Student: Which surface of the target does this antibody Fv cover? The target is a UPF0033 domain-containing protein from unclassified Nitrospirota.

Target sequence: MRLDVKPDATVDTRGTYCPMPIVLAKQAIEKLAEGSVLQVFSDDDGVLKDFPDWCARTGHEYLGTVEEDGEYRSLIRRR

Starting design: VH: EVQLVESGGVLVKPGGSLKLSCAASGFTFRSAPMSWVRQTPEKRLEWVATILISGNTTYYTDDVKGRFTVSRDNARNNLFLQMSHLRSEDTGIYYCSRDDKKLKRTFWGRGTTLTVSS VL: DIQMTQSPTSLSVSVGETVTITCRISENIYNLLAWYQQKEGKSPQLLVYAASNLADGVPSRFSGSGSGTQYSLKINSLQSEDFGNYYCQHRVLYPSTFGGGTKVEIK

Predicted starting complex, target first:
């Protein structure tokens, strides 16, 4: 599964809300080399739409999101 | 009507321990992140701790890390703050607060007063 | 940590005057700023959320403005019930912080 890819960096956006999950993920992924994988933690279910949409707009590869106990772990590959 | 009622604040000697409680009603407690905020005698507001909806993810201000533990009971709509190694600078009014993702529905309880003094 | 500087620390004003309170922040907070009013003996109450939106029931003489790193709360034609303490807060990430407060009192 693509969600078992080892992340190169992690950012915690839990306890924040729009626009902060995207803002923090963007700041983190811009520090990574192309092809690197960013793991993002969130607790806003809006990320299930917002991360794929953001990746589609920016060209980053959305690898997916796993939900556990109302929290989300997303993996995004910088392109 | 949203209500948040804090209790347990008393006079405690330095080094002591105390648990604060907050009873919540009028909203879906298990769907809201909850916070503790304190107000010092000088009237400054200081965020203390936040707990997310599952009860498994917590955040603390640096001064209280290792001394305070926030917890919640979603079945009984209660928020707690367990405090230990209390210091005089922990003195203040402790409010429980419902967090809101849009800030629009932030609500503060009535407060409970903790005094840490010899 | 995000630093917040609220000014002035206090104001002595008369009913009918216009008051402006400013909050400066050490980094962009993307309009994720709230203003609270605290009257003597009461808990803080939300006035403004997301920098410029009035909370329900707040009179239109209150307004919030600003962006980026500087935000203001304005009270036009201050009324006797408006005396008290005012605080800004950001909620952009943890740790969250409050401004130091502004005491608005009768001249």

Tutor: It covers a loop running from Arg14 to Pro19, the hydrophobic helix residues Met20 and Val23, and acidic residues including Asp12, Asp43 and Glu71. Target residues have no prefix, H: and L: mark the binder's heavy and light chains, and numbering is sequential along each chain. All structures and outcomes here are computed, with no experimental check.

Student: The first step combines H:K102F, L:V92L and L:Y94L. What happens?

Tutor: Predicted affinity is far lower. At the start, L:Val92 rests against Met20, L:Tyr94 lies on Gly15, and H:Lys102 grazes Tyr17. The variant has no reliable pose, so no single swap can be blamed.

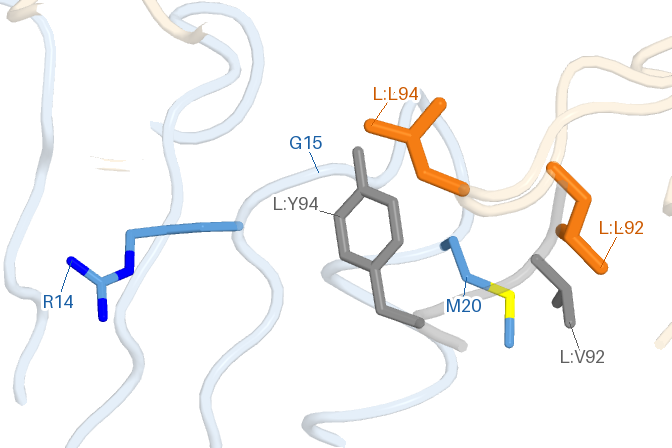
L:V92L and L:Y94L near Arg14, Gly15 and Met20, with old side chains gray, new ones orange and target residues blue. Only one of the repeated predictions is pictured each time, with dashes for its possible hydrogen bonds; some don't hold up in repeat predictions, and the text doesn't count them.

Student: What about H:D99F?

Tutor: The modelled interface deteriorates sharply. H:Asp99 has no steady target contact, and the variant cannot be placed confidently. Perhaps the aspartate supports the shape of CDR-H3.

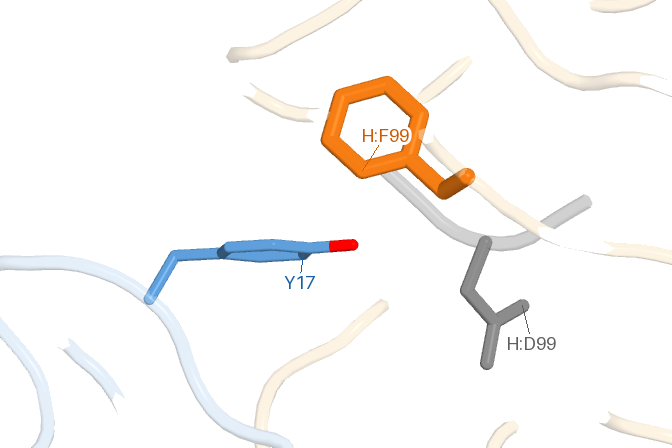
H:D99F, shown with Tyr17.

Student: And H:D100L with L:L32I?

Tutor: Predicted affinity is lower. H:Asp100 only brushes Tyr17, while L:Leu32 in CDR-L1 sits against Met20. Losing a charge or moving a side-chain branch could matter, but the new pose is too uncertain to tell.

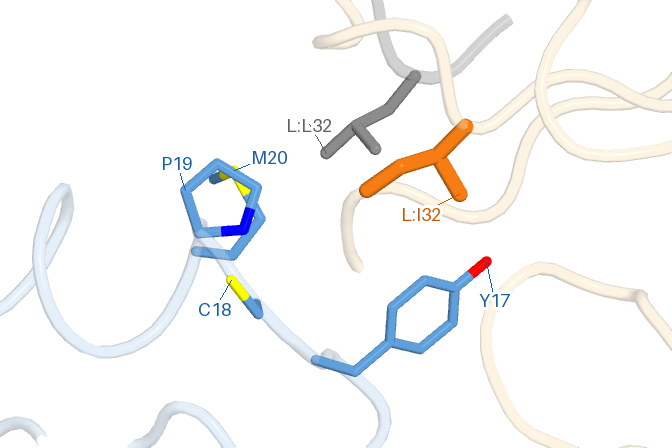
L:L32I beside Tyr17, Cys18, Pro19 and Met20.

Student: How do H:Y59E and L:L93H fare?

Tutor: The modelled interface deteriorates. Originally, H:Tyr59 hydrogen-bonds to Asp12 and Arg14, and L:Leu93 meets Leu24. Glutamate might repel Asp12, though no dependable pose shows this.

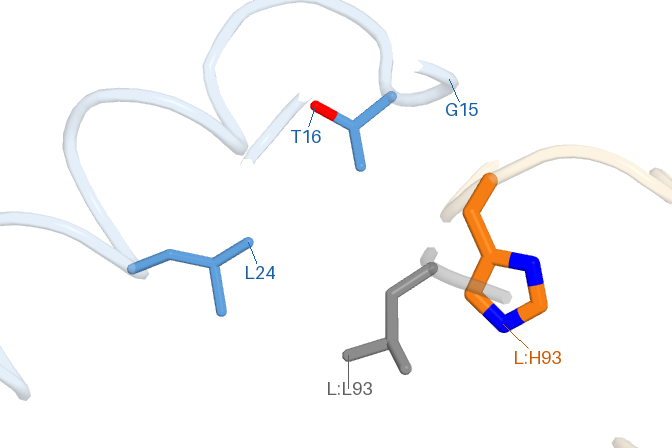
L:L93H with Gly15, Thr16 and Leu24.

Student: What of H:Y59W with L:L32M?

Tutor: Predicted affinity is lower here too. Tryptophan is bulkier than the tyrosine beside Asp12 and Arg14, and methionine puts a more flexible chain by Met20. Their contacts remain unresolved.

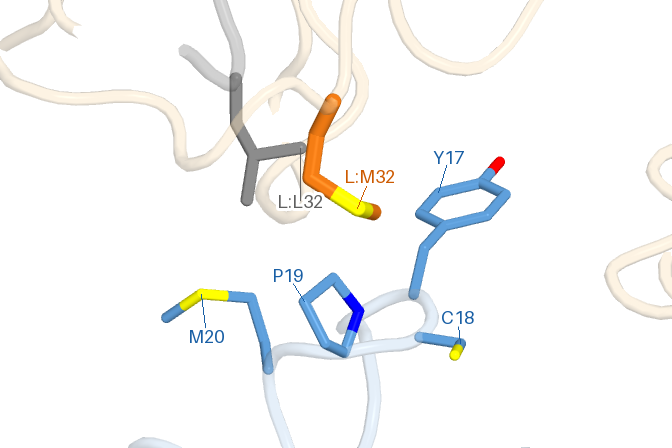
L:L32M near Tyr17, Cys18, Pro19 and Met20.

Student: And L:L32A alone?

Tutor: The modelled interface deteriorates greatly, leaving no trustworthy pose. Alanine may be too short to fill the space that L:Leu32 occupies near Met20. The starting design remains the current lead.

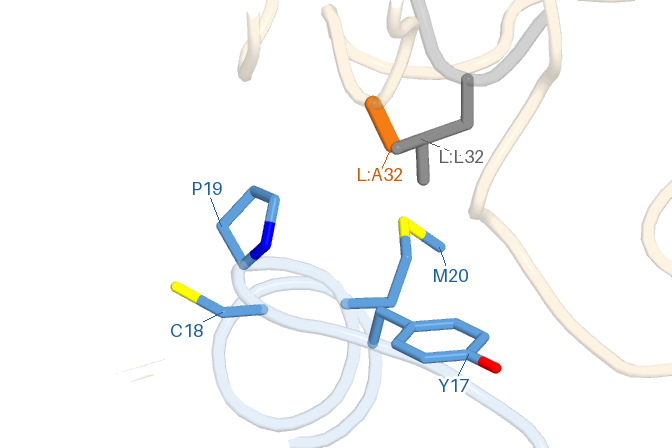
L:L32A with Tyr17, Cys18, Pro19 and Met20.

Student: What does H:N56R do?

Tutor: Predicted affinity is higher, and this becomes the current lead. In CDR-H2, H:Asn56 hardly reaches Asp69, whereas the longer, positive arginine lies against it and forms a salt bridge. H:Ser54 also gains a hydrogen bond to Glu71. Complementing this acidic loop's charge probably explains the gain.

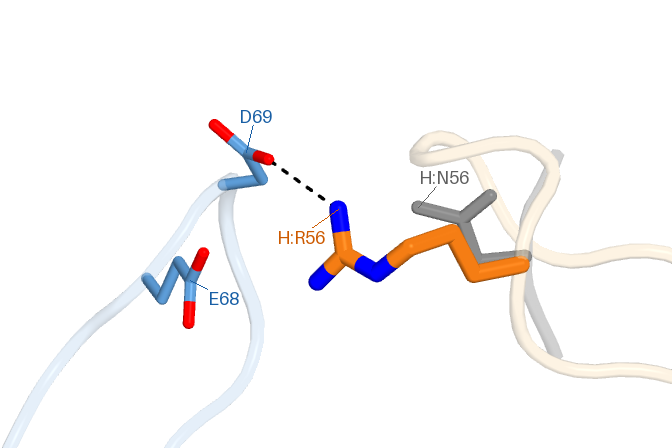
H:N56R beside Glu68 and Asp69.

Student: How about H:P33K, L:R91Y and L:S96Y together?

Tutor: The modelled interface improves, and all three are kept. H:Lys33 and L:Tyr96 hydrogen-bond to the Gly15 backbone, where their predecessors make no steady contact. In CDR-L3, L:Tyr91 gives up arginine's bond to that backbone and joins L:Tyr96 against Tyr17. H:Lys101 shifts from Tyr17 and Asp43 to salt bridges with Asp44 and Asp45, and H:Ile53 meets Asp69. Aromatic packing plausibly helps, but no swap is isolated.

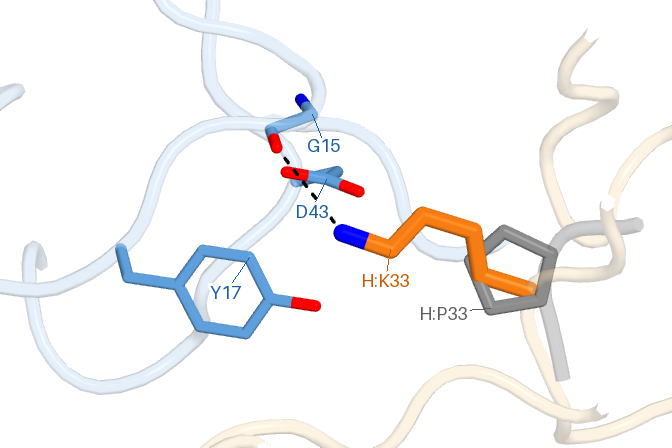
H:P33K with Gly15, Tyr17 and Asp43.

Student: What follows from H:I53K, L:Y91M and L:V92L?

Tutor: Lower predicted affinity. H:Ile53 nestles against Asp69 and Gly70, while lysine only skims Asp69 despite its opposite charge. The H:Ser54 bond to Glu71 and the H:Lys101 bridge to Asp44 also go. L:Met91 and L:Leu92 still contact Tyr17 and Met20, respectively.

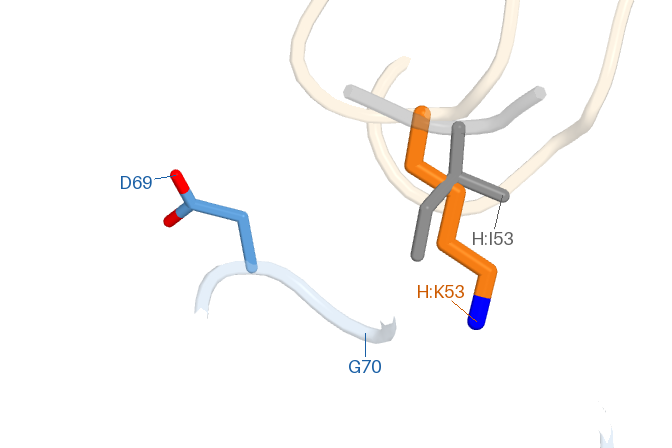
H:I53K beside Asp69 and Gly70.

Student: And L:L32N?

Tutor: Predicted affinity is about the same, so the current lead stays. Leucine covers Tyr17, Pro19 and Met20, whereas asparagine just brushes Tyr17 and Cys18. H:Lys33 trades Gly15 for a bridge to Asp43 and H:Lys102 settles on Tyr17, while H:Leu52 loses Asp43 and H:Lys101 loses Asp44. These gains and losses may cancel.

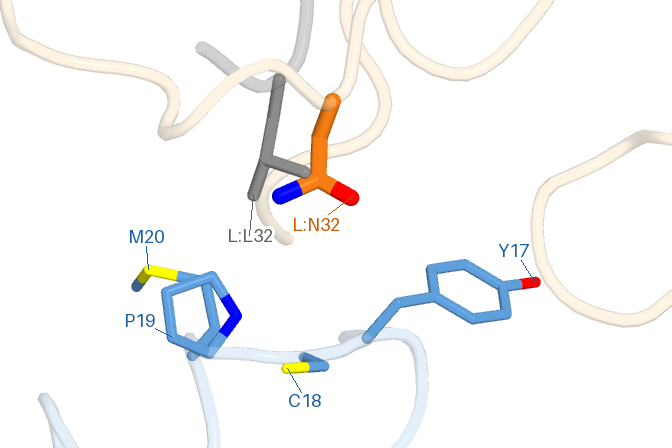
L:L32N near Tyr17, Cys18, Pro19 and Met20.

Student: What do L:S52D and L:Y94P do?

Tutor: The modelled interface holds about level, and neither is kept. L:Ser52 has no steady target contact, nor does its replacement, and proline rests on Gly15 as L:Tyr94 does. H:Tyr59 exchanges its Asp12 bond for one to the Arg14 backbone, while H:Lys33 lets go of Gly15 and H:Lys101 of Asp44.

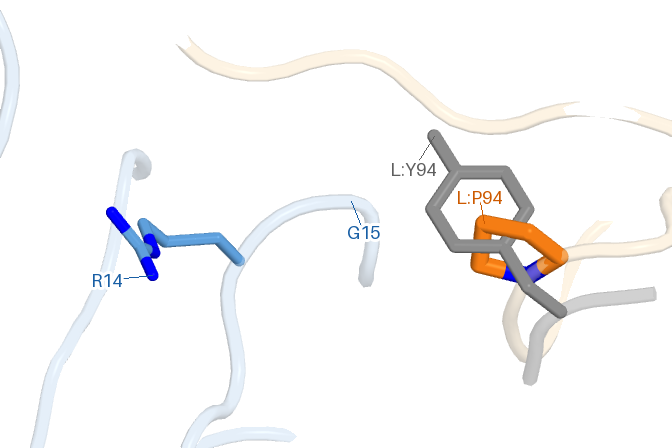
L:Y94P beside Arg14 and Gly15.

Student: What if L:L32N comes with H:K104G?

Tutor: The modelled interface improves, and both swaps enter the current lead. L:Asn32 again touches only lightly. H:Lys101 leaves Asp44 and Asp45 for Tyr17, H:Lys102 gains Tyr17 and a bridge to Asp44, and H:Lys33 loses its Gly15 bond. Since L:L32N alone is neutral, H:K104G appears to make the difference. Neither lysine nor glycine there steadily contacts the target, so glycine may let CDR-H3 rearrange.

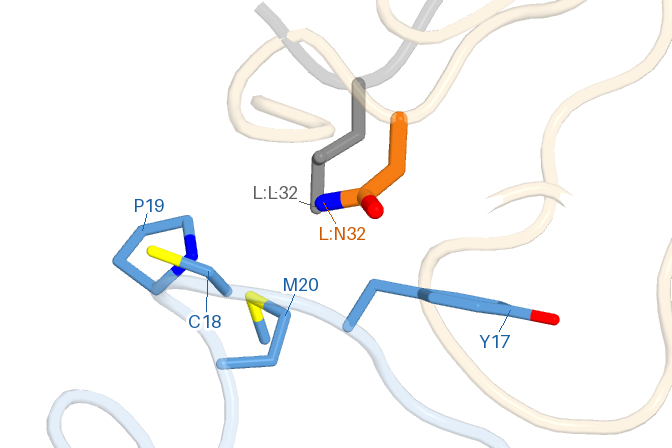
L:L32N with Tyr17, Cys18, Pro19 and Met20.

Student: How does the step with H:Y59Q and L:Y96N turn out?

Tutor: Predicted affinity is essentially unchanged, and both tyrosines stay. The swaps remove the H:Tyr59 bonds to Asp12 and Arg14 and the L:Tyr96 bond to Gly15, and H:Ser54 leaves Asp69. H:Thr57 gains a bond to Arg14 and L:Leu93 meets Met20, which may compensate.

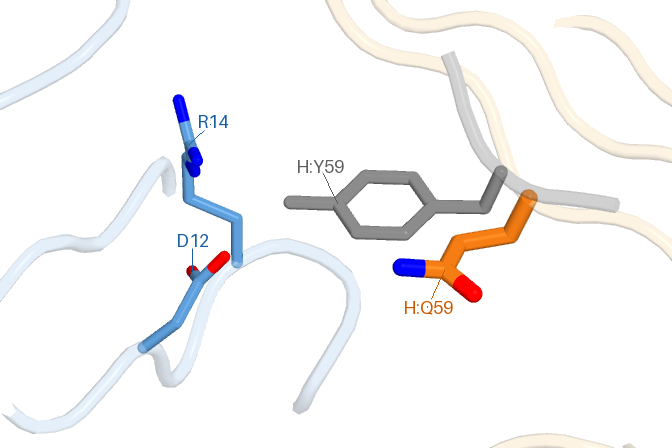
H:Y59Q near Asp12 and Arg14.

Student: And H:S54D with H:Y59N?

Tutor: The modelled interface deteriorates severely. H:Ser54 hydrogen-bonds to Glu71, but aspartate brings a negative charge close to it, even while bridging to Arg14. H:Asn59 holds no steady contact, H:Leu52 loses Asp43 and Glu71, and H:Ile53 loses Asp69. Repulsion may displace CDR-H2, although neither swap is tested alone.

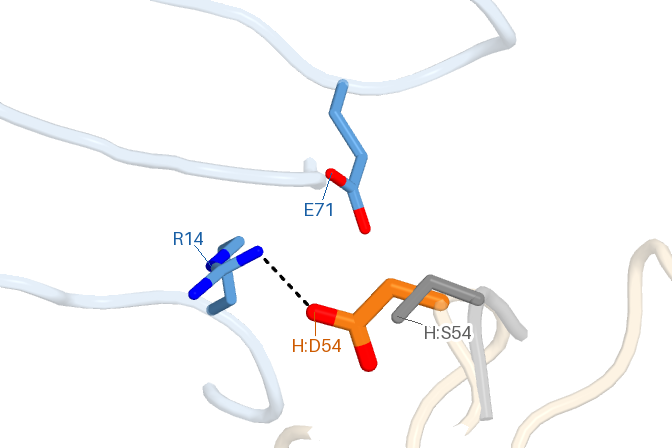
H:S54D with Arg14 and Glu71, the old binder overlaid on the new pose.

Student: What about L:N32K and L:Y91W?

Tutor: Predicted affinity is lower. Lysine replaces asparagine's light touch with a hydrogen bond to the Cys18 backbone, but tryptophan loses the packing of L:Tyr91 against Tyr17, and H:Lys102 loses its Asp44 bridge. The larger ring may not fit.

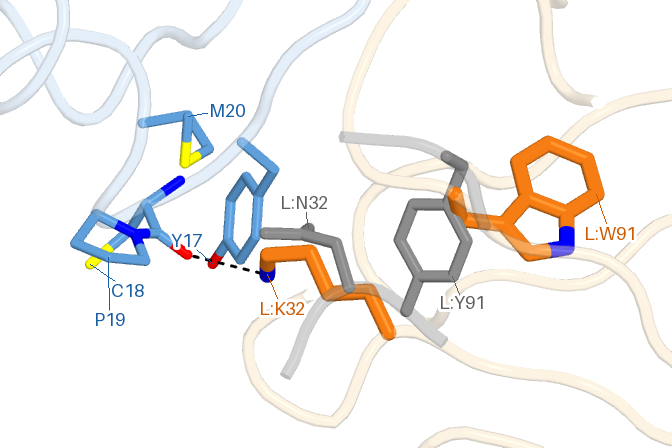
L:N32K and L:Y91W beside Tyr17, Cys18, Pro19 and Met20.

Student: How do H:S54G and H:K101M fare?

Tutor: The modelled interface improves, and both join the current lead. H:Met101 lies against Tyr17 as lysine does, and adds a hydrogen bond to it through its own backbone. Glycine gives up serine's Glu71 bond and only grazes Asp69. An uncharged chain may suit the Tyr17 ring, but the credit cannot be divided.

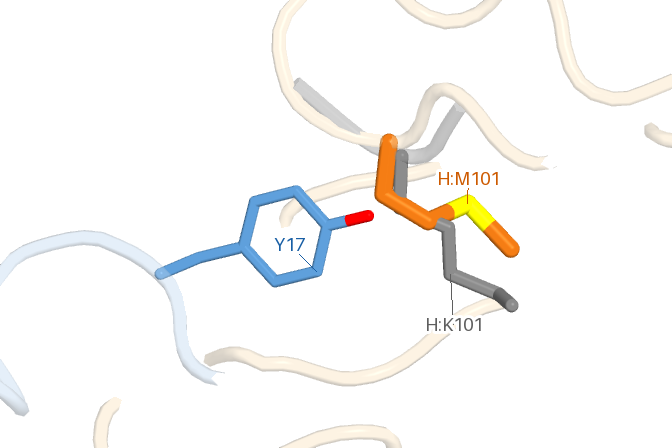
H:K101M beside Tyr17.

Student: And L:Y91D?

Tutor: Predicted affinity is much lower. Aspartate still contacts Tyr17, so the contacts alone do not explain it. Burying a small charged group in place of an aromatic ring is probably costly.

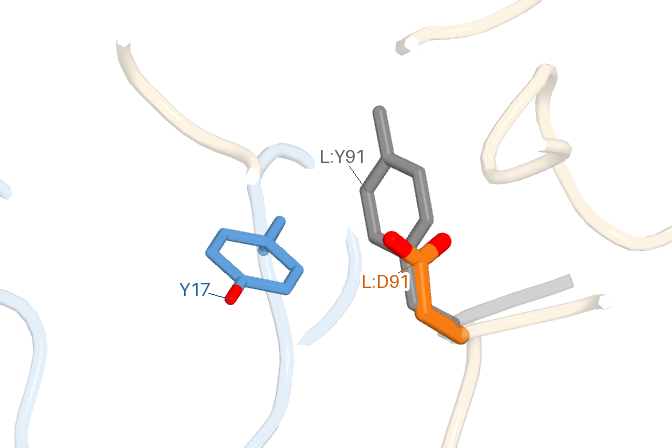
L:Y91D beside Tyr17.

Student: Which design is best overall?

Tutor: The current lead, with far higher predicted affinity than the start and a confidently modelled interface. It carries H:P33K, H:S54G, H:N56R, H:K101M, H:K104G, L:L32N, L:R91Y and L:S96Y.

Final design: VH: EVQLVESGGVLVKPGGSLKLSCAASGFTFRSAKMSWVRQTPEKRLEWVATILIGGRTTYYTDDVKGRFTVSRDNARNNLFLQMSHLRSEDTGIYYCSRDDMKLGRTFWGRGTTLTVSS VL: DIQMTQSPTSLSVSVGETVTITCRISENIYNNLAWYQQKEGKSPQLLVYAASNLADGVPSRFSGSGSGTQYSLKINSLQSEDFGNYYCQHYVLYPYTFGGGTKVEIK

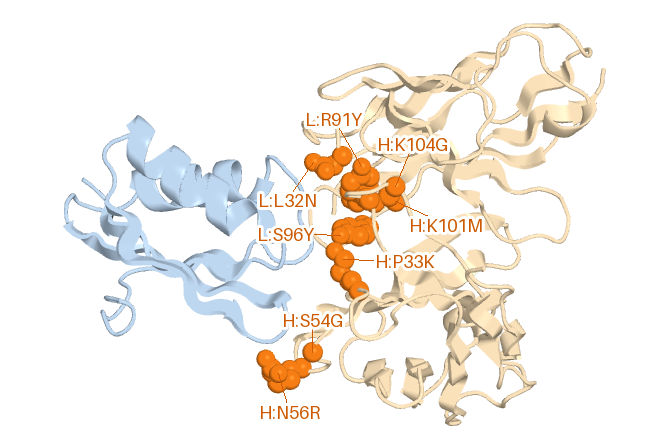
The whole final complex, with the target pale blue, the binder pale orange and side chains that differ from the start as orange spheres.

Student: So what does this target want from a binder?

Tutor: The predictions favor uncharged packing around Tyr17, from L:Tyr91 and H:Met101, flanked by positive side chains that reach the acidic loops: H:Lys33 to Asp43, H:Lys102 to Asp44 and Asp45, and H:Arg56 to Glu68 and Asp69. Hydrophobic H:Leu52 and H:Ile53 seat CDR-H2, H:Thr57 bonds to Glu71, and L:Tyr30 and L:Val92 cover Met20. H:Gly104 seems to help indirectly. H:Tyr59, L:Tyr94 and L:Tyr96 also make contacts but tolerate some swaps.

They disfavor aspartate in place of L:Tyr91 and, in the starting design, alanine for L:Leu32 or phenylalanine for H:Asp99. Less certainly, because those swaps come in pairs, they also argue against an acidic side chain beside Glu71 and a ring larger than that of L:Tyr91.